The target is a LysM peptidoglycan-binding domain-containing protein from Cyanophyceae, possibly a single domain of it.

Target sequence: MSTILNIENLSGLLLTSSVLFGAAAPSAKAIEMVDIHHPQPNDIVTDPVEVCGVGTGRHGEVTMQLLDDDETELSQDFFRVGGVGIWRNFCVTLPLSSVPETAQGELVVSTGTGPDGGPDAIIPVVFGEAIMDDYDGFRAHTVREGETLYSIAQEYYENPDDYQRIIDANPQRIDDIEDLDVGESLRVPLPRDYMR

Starting nanobody, numbered sequentially along the chain: QVQLVESGGGLVQPRGSLRLSCAASGFSISTKIMSWYRQAPGKEREMVSTILSDGSRTNYSDSVKGRFTISRDNAKNTVYLHMNSLKPEDTAVYYCNALTKKPIPWGQGTQVTVSS

The two are predicted to dock like this:
Amino acid sequence: MSTILNIENLSGLLLTSSVLFGAAAPSAKAIEMVDIHHPQPNDIVTDPVEVCGVGTGRHGEVTMQLLDDDETELSQDFFRVGGVGIWRNFCVTLPLSSVPETAQGELVVSTGTGPDGGPDAIIPVVFGEAIMDDYDGFRAHTVREGETLYSIAQEYYENPDDYQRIIDANPQRIDDIEDLDVGESLRVPLPRDYMR
Amino acid sequence: QVQLVESGGGLVQPRGSLRLSCAASGFSISTKIMSWYRQAPGKEREMVSTILSDGSRTNYSDSVKGRFTISRDNAKNTVYLHMNSLKPEDTAVYYCNALTKKPIPWGQGTQVTVSS
Repeated sequence: MSTILNIENLSGLLLTSSVLFGAAAPSAKAIEMVDIHHPQPNDIVTDPVEVCGVGTGRHGEVTMQLLDDDETELSQDFFRVGGVGIWRNFCVTLPLSSVPETAQGELVVSTGTGPDGGPDAIIPVVFGEAIMDDYDGFRAHTVREGETLYSIAQEYYENPDDYQRIIDANPQRIDDIEDLDVGESLRVPLPRDYMR
Repeated sequence: QVQLVESGGGLVQPRGSLRLSCAASGFSISTKIMSWYRQAPGKEREMVSTILSDGSRTNYSDSVKGRFTISRDNAKNTVYLHMNSLKPEDTAVYYCNALTKKPIPWGQGTQVTVSS
């Protein structure tokens, strides 16, 4: 179809053009050489970070780099999988060189065939040990009427000042401390000894 | 301006040796995984070798394993490919690349020609 740079339909203008919109460049879906199954975007990961998927690679090599939000390199690896149209499953582990200084980071994956020689995938992740030293999973908490991040932190940690852990575990849901909606599901990170 | 410049290619007889250089400018290679690729006429670009950012591990395609050695000098912002026991099948334009979130354009490469 239609507008500005629009150009399709039958009235006018044309124009022109058209079209250009939110027509972001297509993803690399037309030329896929690797498909990462874990981690999924914004998964909470732990050291060592397990990366699983399927790949072929043009020449069978997959290269990976794990970065924190400041682009500090935390892990790197390469390996061969498949090649020349033969797809094979893989799981590899990426040990972290240090505890990340930011809760958020990225997994960068390349087979050398990405757009303009760039990566095939960039997958955002959350580092569990950056949230708490003894991170051991999370509970899905449905926000109840009257709750705040402070009251949720009091419930799970017996310390309302630990609410930042919840913010860090929910990068796409909480922009600030006052932005909770009743019925919203939050990941509440838990220490090893929780349940007790 | 971010770029990669390859050099050191040339014409060489079989079983000869060459050393290729890849000089980076506009960014530091010290935190980047670096790779060499090559492209022969009528063929697709193929991986030759990869080296981790700290140089601790290297990888090679089967066709060059045991004959080529990748190395890096982070202080000079340069990656090398030492090529020994060259064969006519190694004739290609050689390119280097860095794994980066925002892609760095391919350089012009450096031609290696091994006479048959």

All structures and effects described here come from computation, and none was measured by experiment.

## Mutant 1

Leu52→Tyr + Ile104→Lys is a much poorer predicted binder than the starting design, which remains the incumbent. In CDR2, Leu52 lies against the target's strand residues Gln76, Asp77 and Phe78. Tyrosine keeps only Gln76, adding a hydrogen bond to its backbone, so the ring may fit this site less well than leucine. CDR3 position 104 grazes target Asp116 with either side chain, while binder Lys101 loses contact with target Val108.

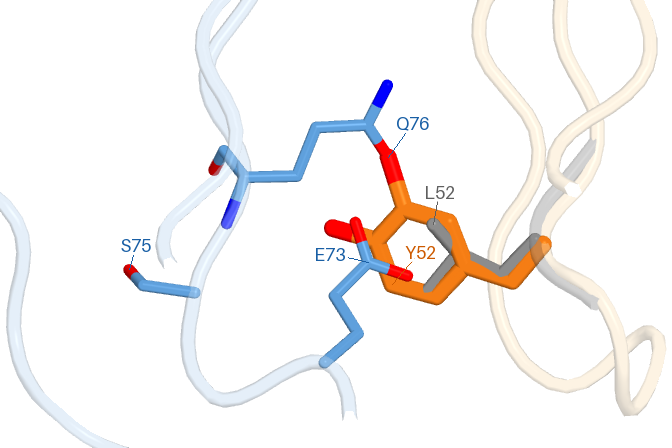
Leu52→Tyr beside target Glu73, Ser75 and Gln76, with the old binder laid onto the new pose, the old side chain gray, the new one orange and target residues blue. Dashes in these pictures mark polar contacts in a single prediction; the description keeps to bonds found in a majority of the models.

## Mutant 2

Asp54→Gly + Pro103→Asp is predicted to be strongly deleterious. In the incumbent, Asp54 of CDR2 only brushes target Gln76, whereas Pro103 of CDR3 rests on Asp116 and Gly118 in a target loop. The mutant cannot be placed reliably on the target. An aspartate near Asp116 could be repelled, and glycine could loosen CDR2, but the two effects are not separable.

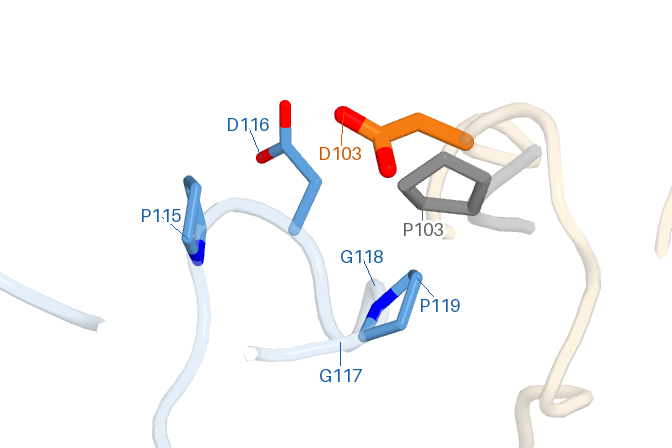
Pro103→Asp beside the target loop from Pro115 to Pro119.

## Mutant 3

With Leu52→Gln + Ser53→Asn, the modelled interaction gets much weaker. Next to Leu52 in CDR2, Ser53 hydrogen-bonds to target Glu73 and Gln76, and its backbone also bonds to Gln76. No dependable complex emerges for the mutant. Glutamine plausibly offers target Phe78 a poorer nonpolar partner, and asparagine may be unable to reproduce the short reach of the serine hydroxyl.

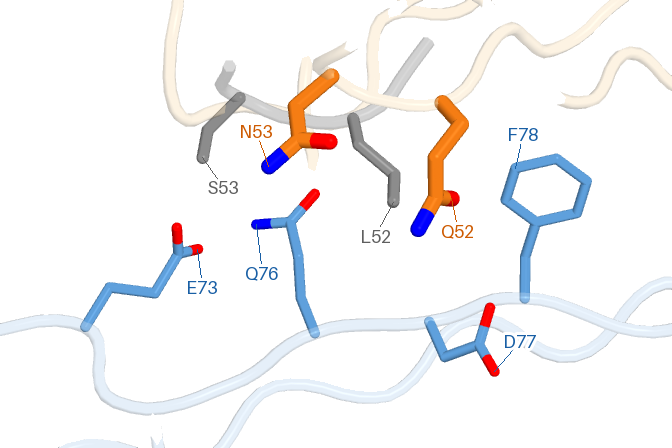
Leu52→Gln + Ser53→Asn with target Glu73, Gln76, Asp77 and Phe78.

## Mutant 4

Leu52→Gln + Thr100→Asn also gives a far poorer predicted binder, and its placement is uncertain. Thr100 of CDR3 has only a marginal contact with target Pro119 to lose. Because Gln52 recurs here with Ser53 intact, loss of the leucine's fit against target Gln76 to Phe78 is the likelier cause, although it is not tested alone.

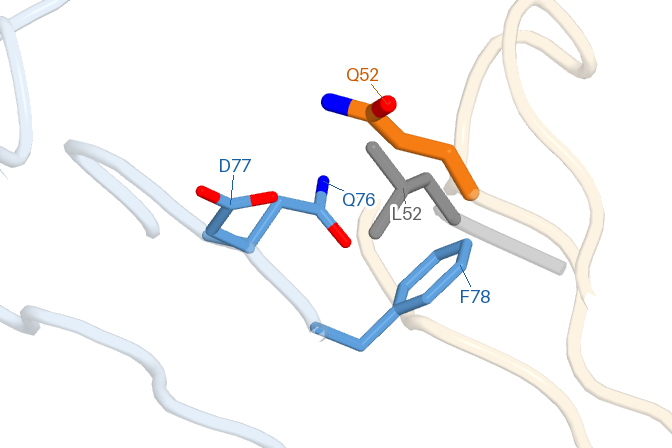
Leu52→Gln with target Gln76, Asp77 and Phe78.

## Mutant 5

The modelled interaction weakens sharply with Ser53→Glu + Asp54→Tyr. Glu53 retains the backbone hydrogen bond to target Gln76 but loses serine's side-chain bonds, and it brings a negative charge close to target Glu73, which is probably unfavorable. Tyr54 finds no stable partner. Elsewhere in the binder, Ile33 gains contact with target Gln65, Thr31 loses its backbone bond to that residue, and Lys101 leaves target Val108.

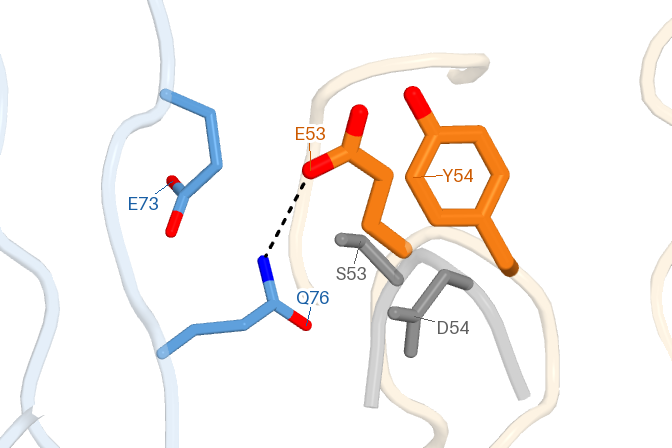
Ser53→Glu + Asp54→Tyr with target Glu73 and Gln76.

## Mutant 6

Thr58→Arg + Leu99→Phe is predicted to be deleterious. CDR2 position 58 stays at the fringe of target Phe78. In CDR3, Leu99 contacts the target's strand residues Val108 and Ser110, and phenylalanine extends this to Thr63, Met64, Gln65 and Val109. However, binder Thr31 loses its bond to target Gln65, and binder Tyr37 and Lys101 lose their contacts with target Gly112 and Glu71, respectively. The larger ring may gain its contacts by displacing other parts of the nanobody.

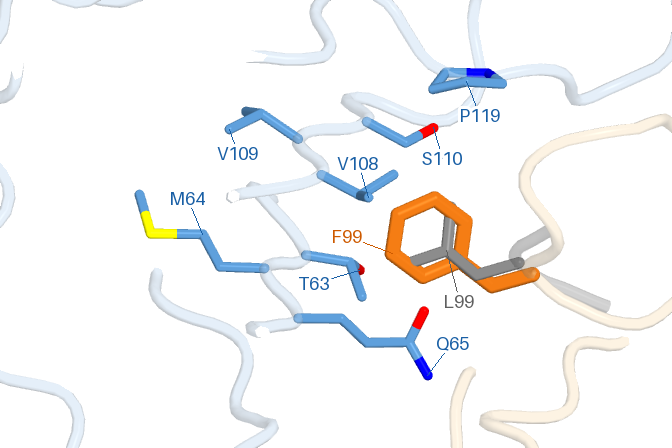
Leu99→Phe among target Thr63, Met64, Gln65, Val108, Val109, Ser110 and Pro119.

## Mutant 7

Arg57→Leu + Thr100→Ile yields a much poorer predicted binder. Arg57 of CDR2 forms a salt bridge with target Asp77 and lies against Phe78. Leucine could supply nonpolar contact but cannot pair with the acid, a plausible cost given how little Thr100 touches the target. The mutant's binding mode is too uncertain to confirm this.

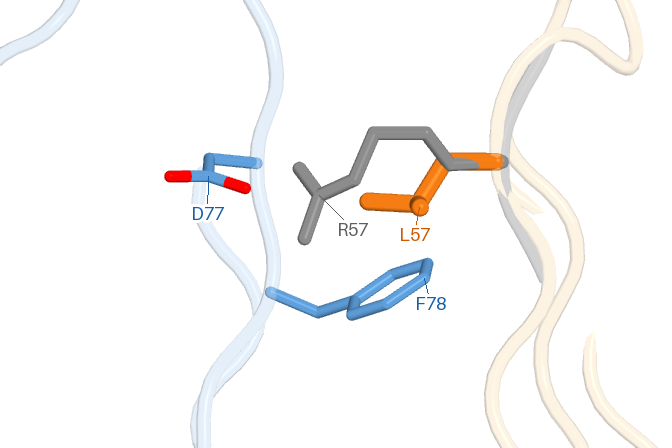
Arg57→Leu with target Asp77 and Phe78, the mutant laid onto the earlier design's pose.

## Mutant 8

Thr58→Ala + Thr100→Trp is a better predicted binder and becomes the incumbent. Ala58, like threonine, only skims target Phe78. Trp100 reaches beyond target Pro119 toward Glu71 and Val108, though all these contacts are light. Meanwhile, binder Lys101 loses target Leu67 and Val108, and binder Pro103 loses target Gly118. The indole's wider reach may help, but the contacts do not clearly explain the gain.

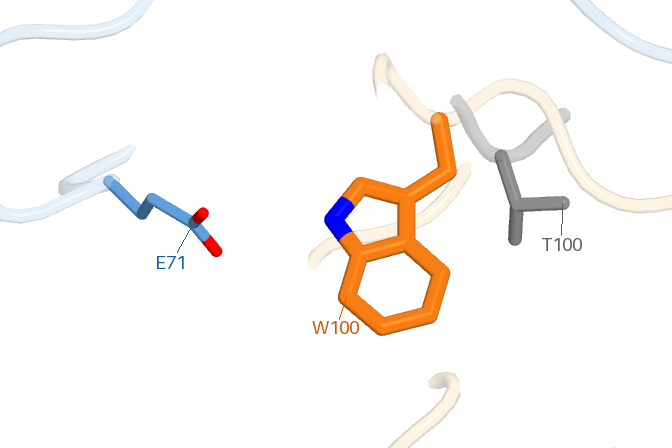
Thr100→Trp with target Glu71.

## Mutant 9

With Asn97→Phe + Pro103→Thr, the modelled interaction gets stronger, and both CDR3 changes are carried forward into a new incumbent. Phe97 gives up asparagine's hydrogen bond to the backbone of target Gly117 and instead lies against Ser110, Gly117 and Gly118. Pro103 has no persistent contact in the preceding incumbent, whereas Thr103 meets target Asp116, Gly117 and Gly118. Binder Leu99 loses target Pro119.

Glycines leave their backbone exposed, so a flat ring and a small neutral side chain can plausibly both settle close to this loop. Neither change can be credited alone.

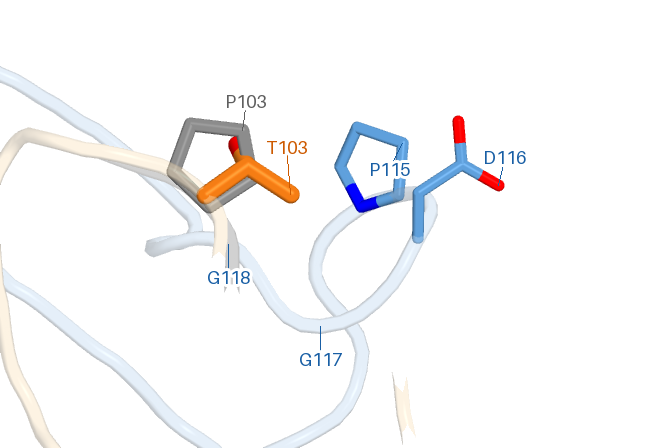
Pro103→Thr with target Pro115, Asp116, Gly117 and Gly118.

## Mutant 10

Ile33→Asn + Thr50→Met is predicted to be highly deleterious relative to the new incumbent. There, Ile33 of CDR1 contacts target Gln76, and Thr50 of CDR2 contacts target Phe78. The mutant has no well-defined position on the target. Asparagine removes nonpolar surface and methionine needs more room, so either could disturb the fit against this strand.

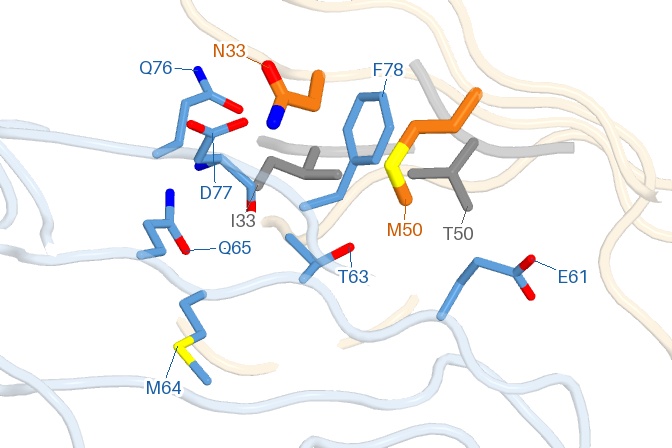
Ile33→Asn + Thr50→Met with target Glu61, Thr63 to Gln65 and Gln76 to Phe78.

## Mutant 11

Thr50→Leu + Ser53→Asn makes the modelled interaction far weaker, again without a trustworthy complex. The changes enlarge a residue that touches target Phe78 and one that hydrogen-bonds to target Glu73 and Gln76. Together with the earlier Met50 and Asn53 mutants, this suggests limited room at one or both positions.

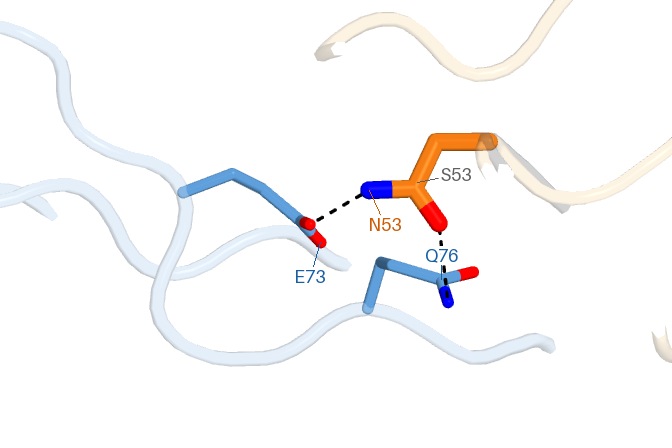
Ser53→Asn with target Glu73 and Gln76.

## Mutant 12

Asn59→Leu + Leu99→Val is a much poorer predicted binder. In CDR2, Leu59 keeps asparagine's contact with target Phe78 and adds Glu61 and Arg80, charged residues with which it cannot hydrogen-bond. Leu99 spans target Thr63, Met64, Val108 and Ser110 in the incumbent, but the shorter valine reaches only Ser110. Binder Phe97 also shifts from target Ser110 to Gly112. Taken with the Phe99 mutant, this suggests that leucine is about the size the site accommodates.

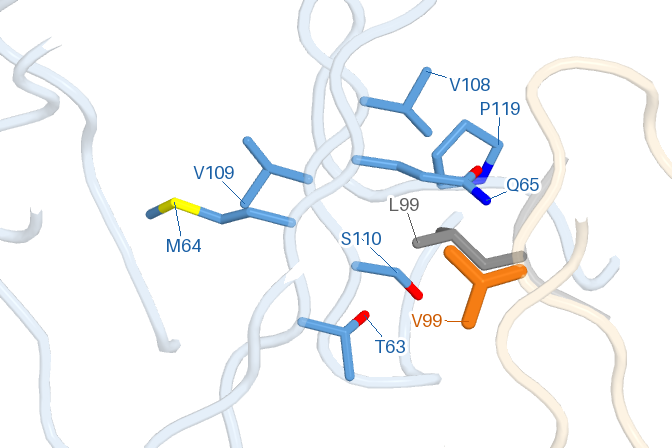
Leu99→Val among target Thr63, Met64, Gln65, Val108, Val109, Ser110 and Pro119.

## Mutant 13

The modelled interaction gets weaker with Lys32→Ala + Trp100→Arg. CDR1 position 32 is peripheral to target Gln65 before and after. In the incumbent, Trp100 now hydrogen-bonds to target Glu71, whereas arginine makes only glancing contacts with Gln65, Glu71, Val108 and Pro119. No salt bridge forms despite the opposite charges, so the rigid indole may present a hydrogen-bond donor better than the flexible arginine does.

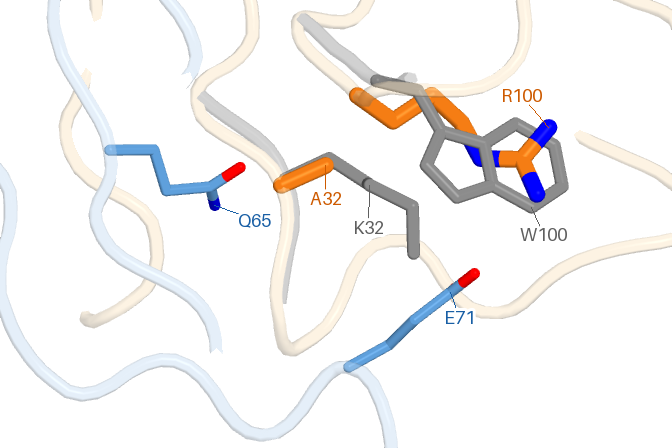
Lys32→Ala + Trp100→Arg with target Gln65 and Glu71.

## Mutant 14

Ser53→Asp + Asp54→Glu is predicted to be deleterious. Asp53 keeps the backbone bond to target Gln76 but loses the side-chain bonds to Glu73 and Gln76, and Glu54 remains marginal. Binder Thr31 gains a backbone bond to target Gln76, and Leu99 trades target Met64 for Pro119. Binder Arg57 and Trp100 lose their hydrogen bonds to the target's Phe78 backbone and Glu71, respectively. As with Glu53, the inference is that a carboxylate cannot replace a hydroxyl donor beside an acidic target residue.

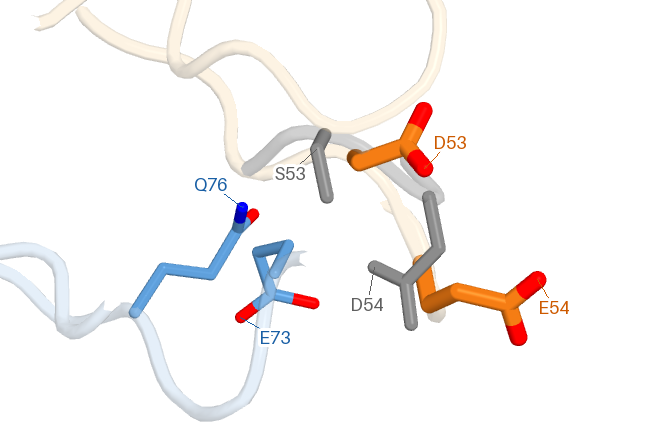
Ser53→Asp + Asp54→Glu with target Glu73 and Gln76.

## Mutant 15

Ala58→Tyr + Phe97→Leu gives a poorer predicted binder. Despite its size, Tyr58 comes no more into play than alanine, merely brushing target Phe78. Leu97 retains target Gly117 but loses Ser110 and Gly118, and binder Thr103 loses Gly117. This is consistent with a broad aromatic face covering the glycine-rich loop better than leucine or the original asparagine, though a cost from Tyr58 is not excluded.

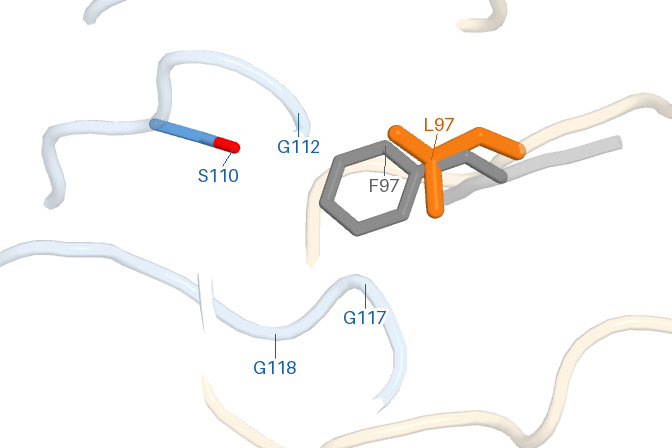
Phe97→Leu with target Ser110, Gly112, Gly117 and Gly118.

## Mutant 16

With Ser53→Val + Trp100→Leu, the modelled interaction becomes much weaker, and no reliable arrangement is found. Both new side chains are purely aliphatic. Valine cannot make serine's side-chain bonds to target Glu73 and Gln76, and leucine cannot make tryptophan's bond to target Glu71. Removing donors from this acidic part of the target is a likely explanation.

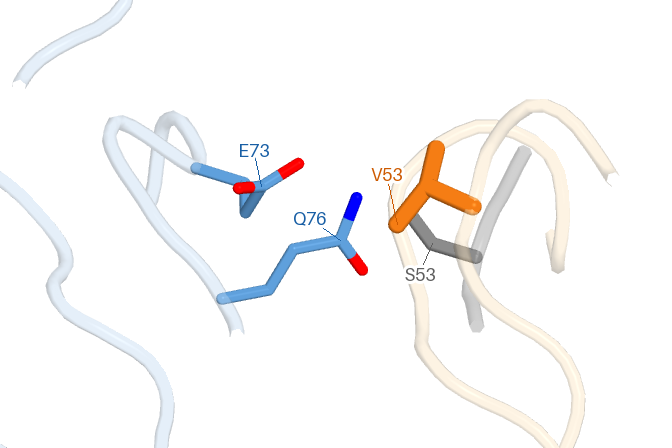
Ser53→Val with target Glu73 and Gln76.

## Mutant 17

Leu52→Trp + Pro105→Asp is predicted to be strongly deleterious, and the mutant cannot be positioned with confidence. Tryptophan may be too bulky for leucine's place against target Gln76, Asp77 and Phe78, in line with the tyrosine result. Pro105 of CDR3 scarcely meets target Asp116, but aspartate there could add repulsion or alter the loop's shape.

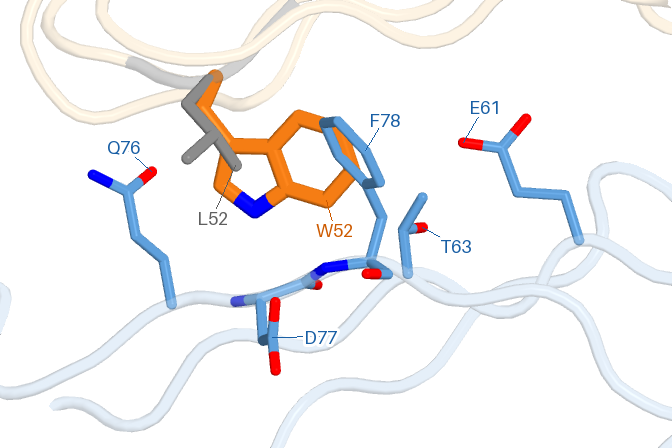
Leu52→Trp with target Glu61, Thr63, Gln76, Asp77 and Phe78, the mutant laid onto the earlier design's pose.

## Final design and target preferences

The best design overall is mutant 9, which carries Thr58→Ala + Asn97→Phe + Thr100→Trp + Pro103→Thr. It is a better predicted binder than the starting nanobody, and its interface is modelled with confidence.

Final sequence: QVQLVESGGGLVQPRGSLRLSCAASGFSISTKIMSWYRQAPGKEREMVSTILSDGSRANYSDSVKGRFTISRDNAKNTVYLHMNSLKPEDTAVYYCFALWKKTIPWGQGTQVTVSS

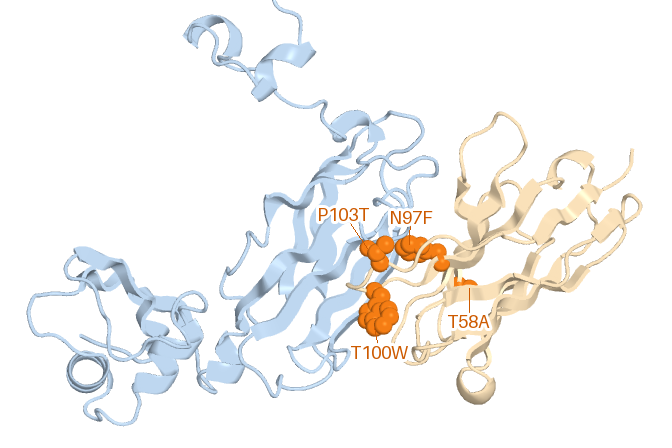
The whole final complex, with the target pale blue, the binder pale orange and the side chains that differ from the start as orange spheres.

Along the target strand from Gln76 to Phe78, the predictions favor keeping the original contacts. These are a medium-sized aliphatic residue at binder position 52, a small hydroxyl donor at 53 for target Glu73 and Gln76, and arginine at 57 for target Asp77. Binder Ile33, Thr50 and Asn59 complete this patch.

In CDR3, the predictions favor an aromatic ring at 97 and a small neutral residue at 103 against the target's Asp116 to Gly118 loop. They also favor leucine at 99 across the target's strands and tryptophan at 100 near target Glu71. Binder Lys101, never varied, forms salt bridges with target Glu71 and Glu106. The framework contacts are also untested, including the salt bridges from binder Glu44 to target Arg58 and from binder Asp62 to target Arg80.

The predictions disfavor aromatic or polar replacements at binder position 52, any tested departure from serine at 53, longer side chains at 50, a change of size at 99, and new acidic residues near target Glu73 or Asp116. Because every mutant combines two changes, these preferences for individual positions remain inferences.